The starting design was a 71-residue minibinder of three helices, modelled against a bacterial PARP alpha-helical domain-containing protein, of which the sequence here may be a single domain. Every structure and outcome below reflects a computed prediction of the interface, and none was measured in a laboratory.

Target sequence: MNNDRRDAITKIIERISEMQAMAASIREEVETIRDEEQEYFDNMPEGLANSERGEKAENAIDQLNQVIDDLESLGENDFAHCLTEAMT

Starting binder: MSAALRELLEFLQSLLRELERLARRSGSRRLRRFVARFRKLVERFERGRSRPGGWTPDEMERSIERAAAAA

Backbone model:
Amino acid sequence: MNNDRRDAITKIIERISEMQAMAASIREEVETIRDEEQEYFDNMPEGLANSERGEKAENAIDQLNQVIDDLESLGENDFAHCLTEAMT
Amino acid sequence: MSAALRELLEFLQSLLRELERLARRSGSRRLRRFVARFRKLVERFERGRSRPGGWTPDEMERSIERAAAAA
């Protein structure tokens, strides 16, 4: 690995840090929406919770949780460590 | 929110392209392995968009809005 390539990888590590901050910010927004949908579902009368409307709310919560999991994976992986090792 | 998720995906795709360019010019197995792993993560994020009933930022927001309006 020469110095020019090492410099390019260092800049990519900085951009990855920016990506991880962005992912964390978006995760907070999605968690807020997920929490609101969970409250909407939890406040449904029991008859309504077992209906099509309750199923749609549960499906939305599940999809939001999957997005949250993906965003956690992006924000919590130690990409900088892996790239630093590749510079050797 | 949906625009933010789209922007994140575009950022990821841009990073992946730059990493792939560096890996093609490198003899480093560690860098090639990292890029392969990073590509899989980006593809997983993209696949969440393509699943039946799965998320796209815009489609998921519309589904939630439709469910709330039906209340």

The binder's first helix laid Leu5, Leu8, Phe11, Leu12 and Leu15 along a largely hydrophobic strip around target Met19, Met22 and Ile26. Its second helix gathered Phe34, Phe38 and Leu41 around target Phe79, while the third touched target Leu64 and Val67 through Met60.

The first mutant, Met60→Leu, was a poorer predicted binder than the start. Methionine had rested against target Leu64 and Val67, and with leucine the binder could not be placed reliably. The shorter, branched side chain may have fitted that patch less easily.

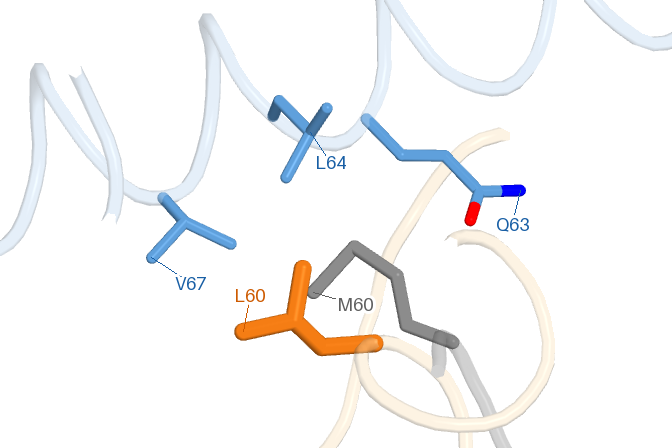
Met60→Leu beside target Gln63, Leu64 and Val67, with the old side chain in gray, the new one in orange and target residues in blue. Each close-up shows one of several predicted models, with close polar atoms joined by dashes; the description keeps to bonds found in a majority of the models.

Glu7→Phe was far inferior by the score. The glutamate had lain against target Met22, and the mutant had no dependable pose. Aromatic rings often pair well with methionine, so the old contact did not explain the loss.

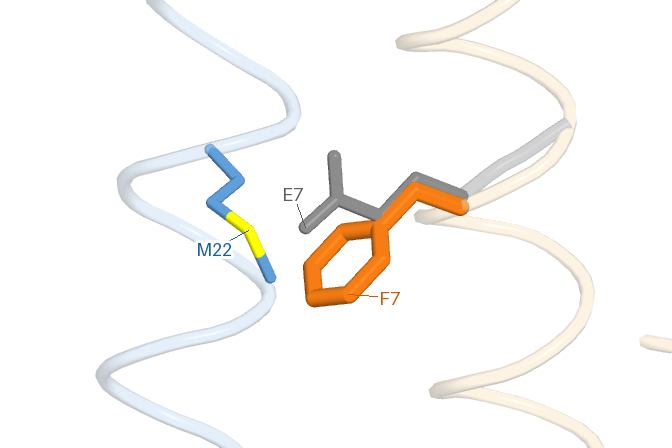
Glu7→Phe beside target Met22.

Arg25→Ala/Phe45→Ile gave a much poorer predicted binder, with an uncertain placement. Binder Arg25 had made a backbone hydrogen bond with target Arg5, and binder Phe45 had covered target Asp70, Leu71 and Leu74. Either mutation, or both, could have been responsible.

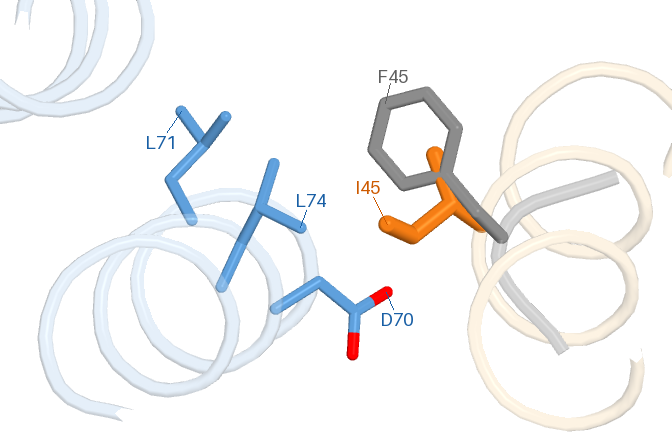
Phe45→Ile near target Asp70, Leu71 and Leu74.

Glu7→His/Glu18→Tyr was also far inferior by the score. Binder Glu7 had touched target Met22, while binder Glu18 only grazed target Ile12 and Arg15. Removing negative charge near that arginine may have hurt, but no trustworthy pose emerged to show it.

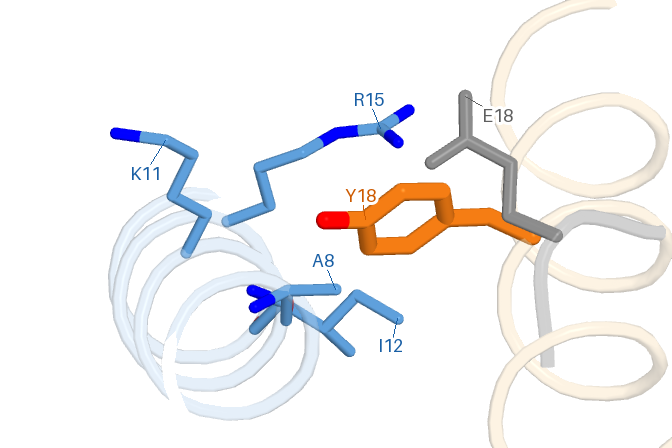
Glu18→Tyr, laid onto the earlier design's pose, near target Lys11, Ile12 and Arg15.

With Leu8→Val/Ala68→Trp, the design became a much poorer predicted binder and lost its defined position. Binder Leu8 had nestled among target Met19, Met22, Ala23 and Ile26, whereas binder Ala68 had no consistent partner. Valine plausibly underfilled the pocket, though the bulky tryptophan could not be ruled out.

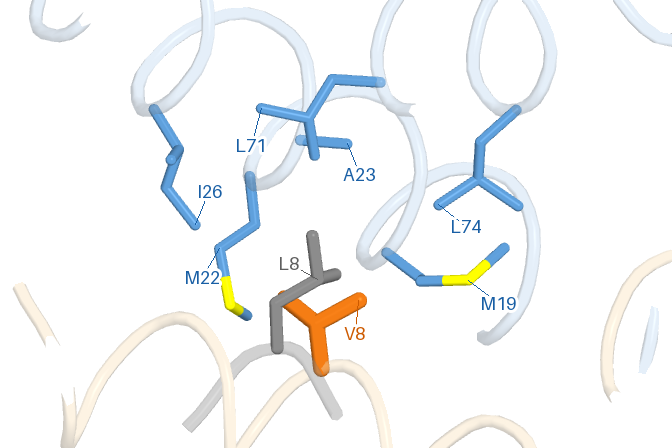
Leu8→Val among target Met19, Met22, Ala23 and Ile26.

Ser26→Arg/Arg44→Thr was far inferior to the start by the score. Binder Ser26 had touched target Arg5, and binder Arg44 had formed a salt bridge with target Asp70 and a hydrogen bond with target Ser73. Charge repulsion at the first site and lost pairing at the second were both possible, but the pose was too uncertain to tell.

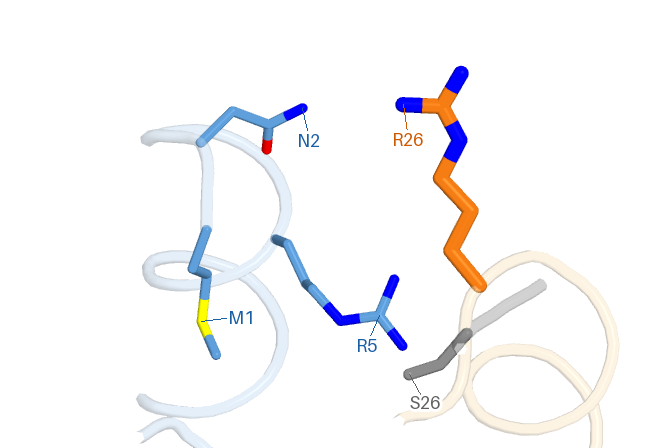
Ser26→Arg near target Met1, Asn2 and Arg5.

Ala4→Lys made a better predicted binder. Lysine kept alanine's contact with target Ile26 and reached on to form a salt bridge with target Glu29, which binder Met1 now touched too. Its hydrocarbon stem and charged tip apparently suited a spot where hydrophobic surface meets an acid. This became the best design so far.

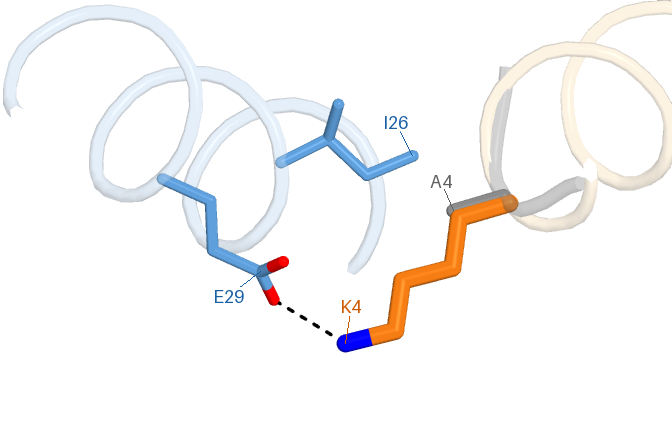
Ala4→Lys beside target Ile26 and Glu29.

Built on that design, Glu18→Arg/Ala71→Arg was far inferior by the score. Binder Arg71 found contacts that alanine had lacked, touching target Glu36 and Tyr40 and hydrogen bonding to the former's backbone. However, binder Arg18 replaced a residue resting on target Ile12 with a positive charge near target Arg15, which lost its hydrogen bond to binder Ser14. Repulsion there may have outweighed the added contacts.

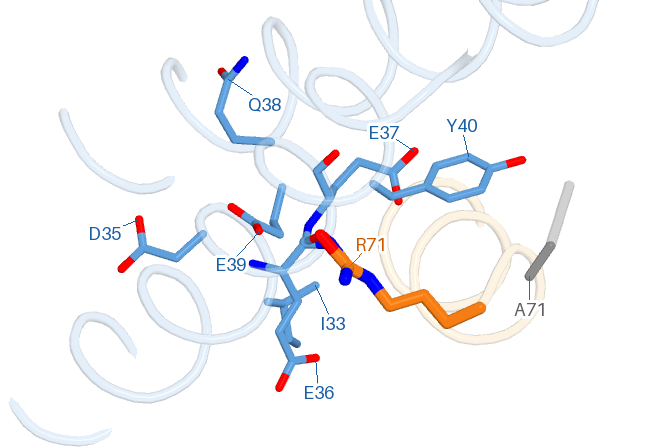
Ala71→Arg near target Glu36 and Tyr40, with the old binder laid onto the new pose.

Leu15→His/Arg30→Ala was a much poorer predicted binder, and no reliable complex was found. Binder Leu15 had sat against target Arg15, Ile16 and Met19, while binder Arg30 had hydrogen bonded to target Thr88 and the backbone of target Glu85. A hydrophobic contact and a polar anchor changed together, so their costs could not be separated.

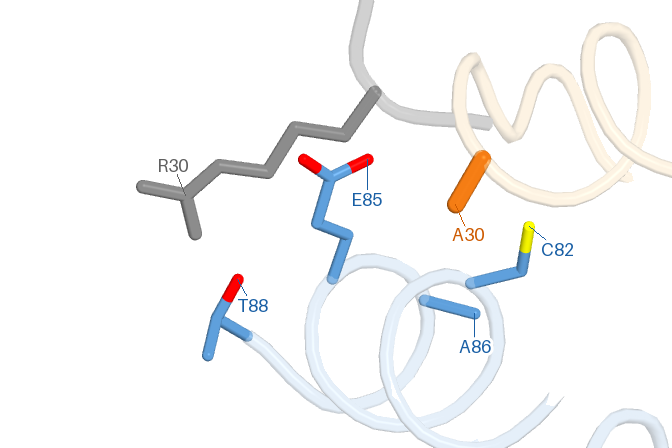
Arg30→Ala near target Glu85, Ala86 and Thr88.

By the score, Phe38→Ile/Ala71→Asp was far inferior too, and its placement was unresolved. Binder Phe38 had leaned on target Phe79, while binder Ala71 had no lasting contact. Losing the aromatic pairing was one possible cause, and adding an acid near the target's acidic stretch around Glu36 was another.

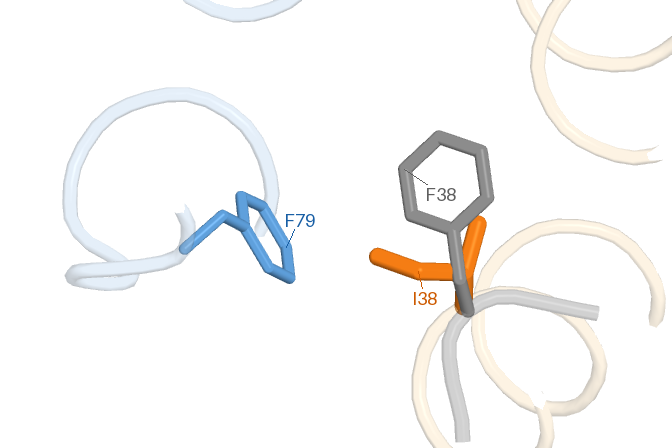
Phe38→Ile beside target Phe79.

Leu22→Glu/Leu41→His was superior by the score. Binder position 22 traded target Ala8 and Ile12 for Ile9, and binder His41 kept the contact with target Phe79 while hydrogen bonding to target Ser73, a partner that binder Arg44 gave up. Binder Leu19 and Leu31 also gained contacts with target Leu83 and Ile9, respectively, suggesting a modest resettling. Neither mutation could be credited alone, and both joined Lys4 in the best design so far.

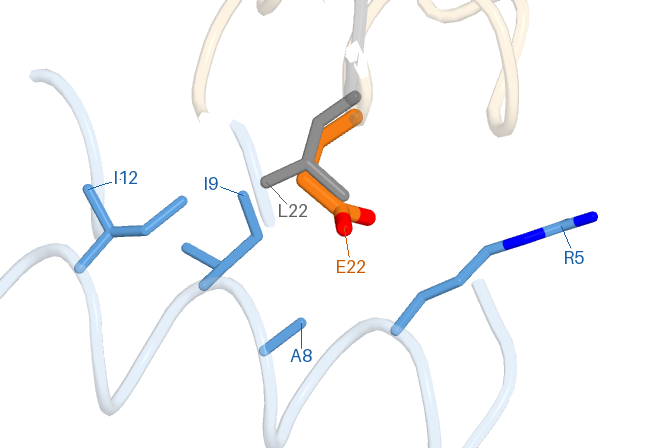
Leu22→Glu near target Ala8, Ile9 and Ile12.

Leu15→Ile/Ser26→Asn was about level by the score and was not kept. Isoleucine touched the same target residues as leucine, Arg15, Ile16 and Met19, and asparagine settled against target Arg5, which serine had only brushed. Elsewhere, binder Phe38 reached target Met19 while binder Arg30 and Arg51 lost polar contacts, perhaps an even exchange.

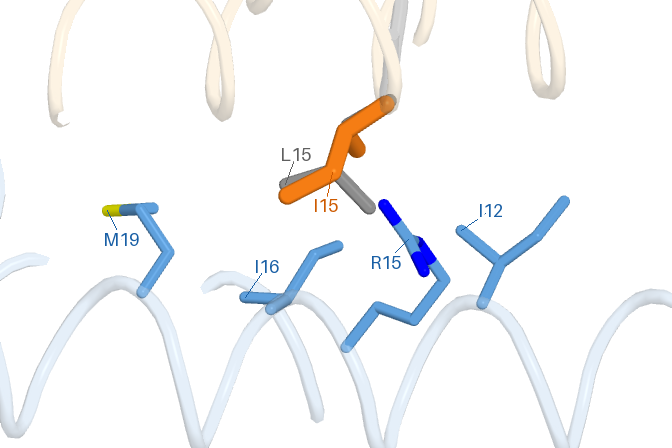
Leu15→Ile among target Ile12, Arg15, Ile16 and Met19.

Ala68→Arg was neither a better nor a poorer predicted binder, so alanine stayed. Arginine gave this previously unengaged position a salt bridge with target Glu36. An exposed ion pair competes with water, which may be why it added so little.

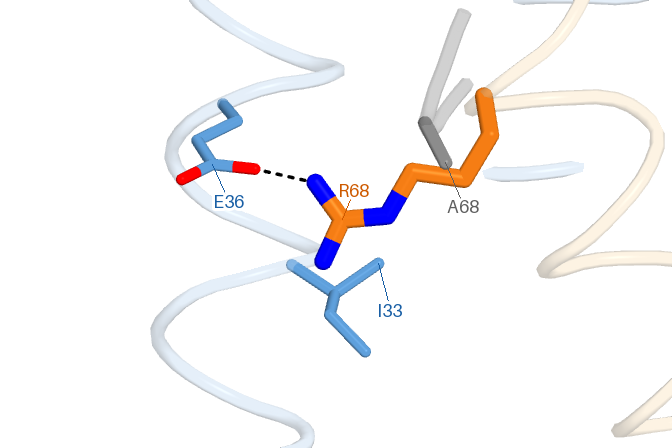
Ala68→Arg near target Ile33 and Glu36, with the old binder laid onto the new pose.

Ser26→Ala left the score essentially unchanged and was not carried forward. Serine had skimmed target Met1 and Arg5, and alanine skimmed only the latter, suggesting that the hydroxyl contributed little.

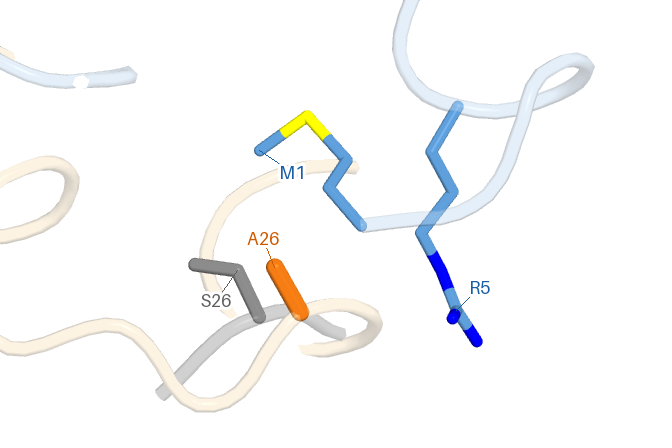
Ser26→Ala near target Met1 and Arg5.

Phe11→Trp/Phe34→His produced a poorer predicted binder. Tryptophan kept target Glu18 and Met19 but exchanged target Arg15 for Met22, and the neighbouring binder residues Leu8 and Ser14 each lost a contact. Histidine held on to target Cys82 but not to target Phe79 or Leu83. Crowding at one site or thinner hydrophobic cover at the other may have outweighed gains elsewhere.

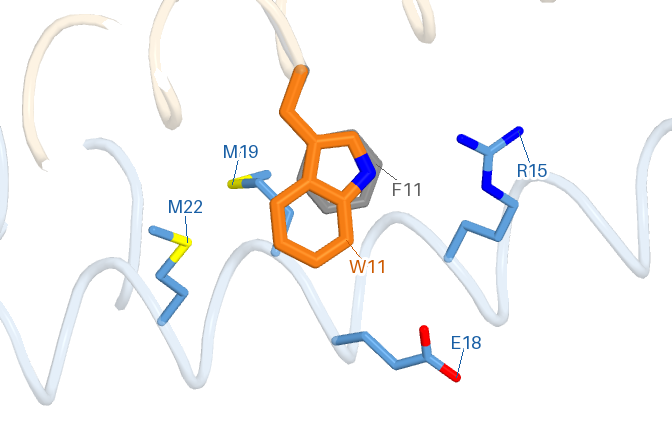
Phe11→Trp near target Arg15, Glu18, Met19 and Met22.

Phe45→Met/Trp55→Val scored on a par with the best design so far and did not replace it. Methionine kept target Leu74 and swapped target Leu71 for Asp70, while valine touched target Gln63 instead of Val67. Binder Arg44 regained its hydrogen bond to target Ser73, possibly helping to offset the loss of the rings.

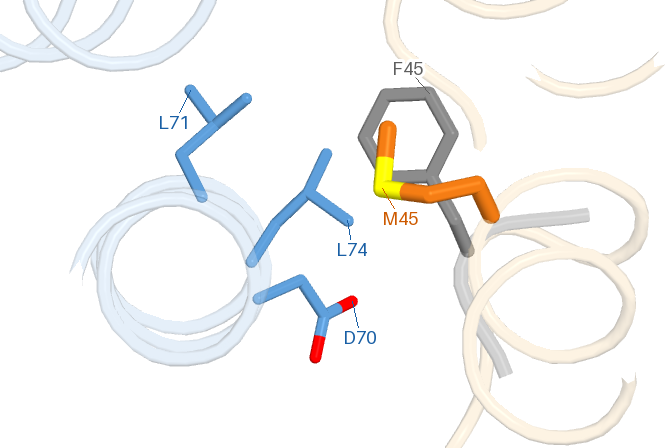
Phe45→Met near target Asp70, Leu71 and Leu74.

Leu15→Ile/Gly48→Ser was a better predicted binder, and both mutations were kept. Isoleucine again preserved leucine's contacts. Where glycine had no regular partner, serine hydrogen bonded to target Asp70, which also gained a contact with binder Arg44 and lost its salt bridge to binder Arg51. The new hydrogen bond was a plausible contributor, but neither mutation was tested alone.

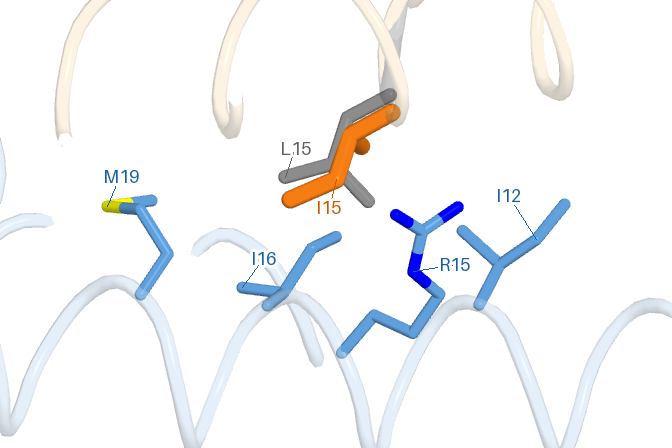
Leu15→Ile beside target Ile12, Arg15, Ile16 and Met19.

The best design overall therefore carried Ala4→Lys/Leu15→Ile/Leu22→Glu/Leu41→His/Gly48→Ser. It was far superior to the start by the score, and its interface was predicted with confidence.

Final binder: MSAKLRELLEFLQSILRELEREARRSGSRRLRRFVARFRKHVERFERSRSRPGGWTPDEMERSIERAAAAA

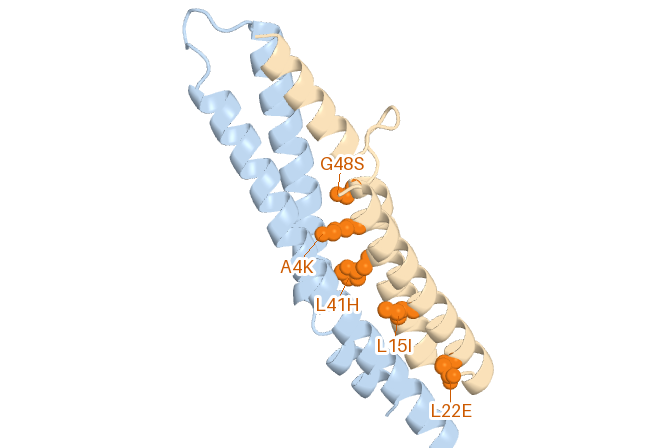
The whole final complex, with the target in pale blue, the binder in pale orange and side chains that differ from the start as orange spheres.

Against this target, the predictions favored a hydrophobic core on two binder helices. On the first, Leu8, Phe11, Leu12 and leucine or isoleucine at position 15 surrounded target Met19. On the second, Phe34 and Phe38 met target Phe79, and position 45 covered target Leu74 with phenylalanine or, in one paired mutant, methionine. At the rim, they favored binder Lys4 facing target Glu29, binder Ser14 and Glu18 facing target Arg15, binder Arg30 by target Thr88, and binder Arg44 and Ser48 by target Asp70. Binder Glu22 and His41 were supported only as a pair, and of their own contacts only histidine's with target Phe79 persisted in the final model.

The predictions disfavored leucine for binder Met60 and phenylalanine for binder Glu7. Paired mutants also argued, less directly, against shorter branched or polar side chains in the core and against positive charge near target Arg15. Reaching for target Glu36 from the binder's tail brought no predicted gain, whereas each improved mutant kept the core hydrophobic and added a polar contact right beside it.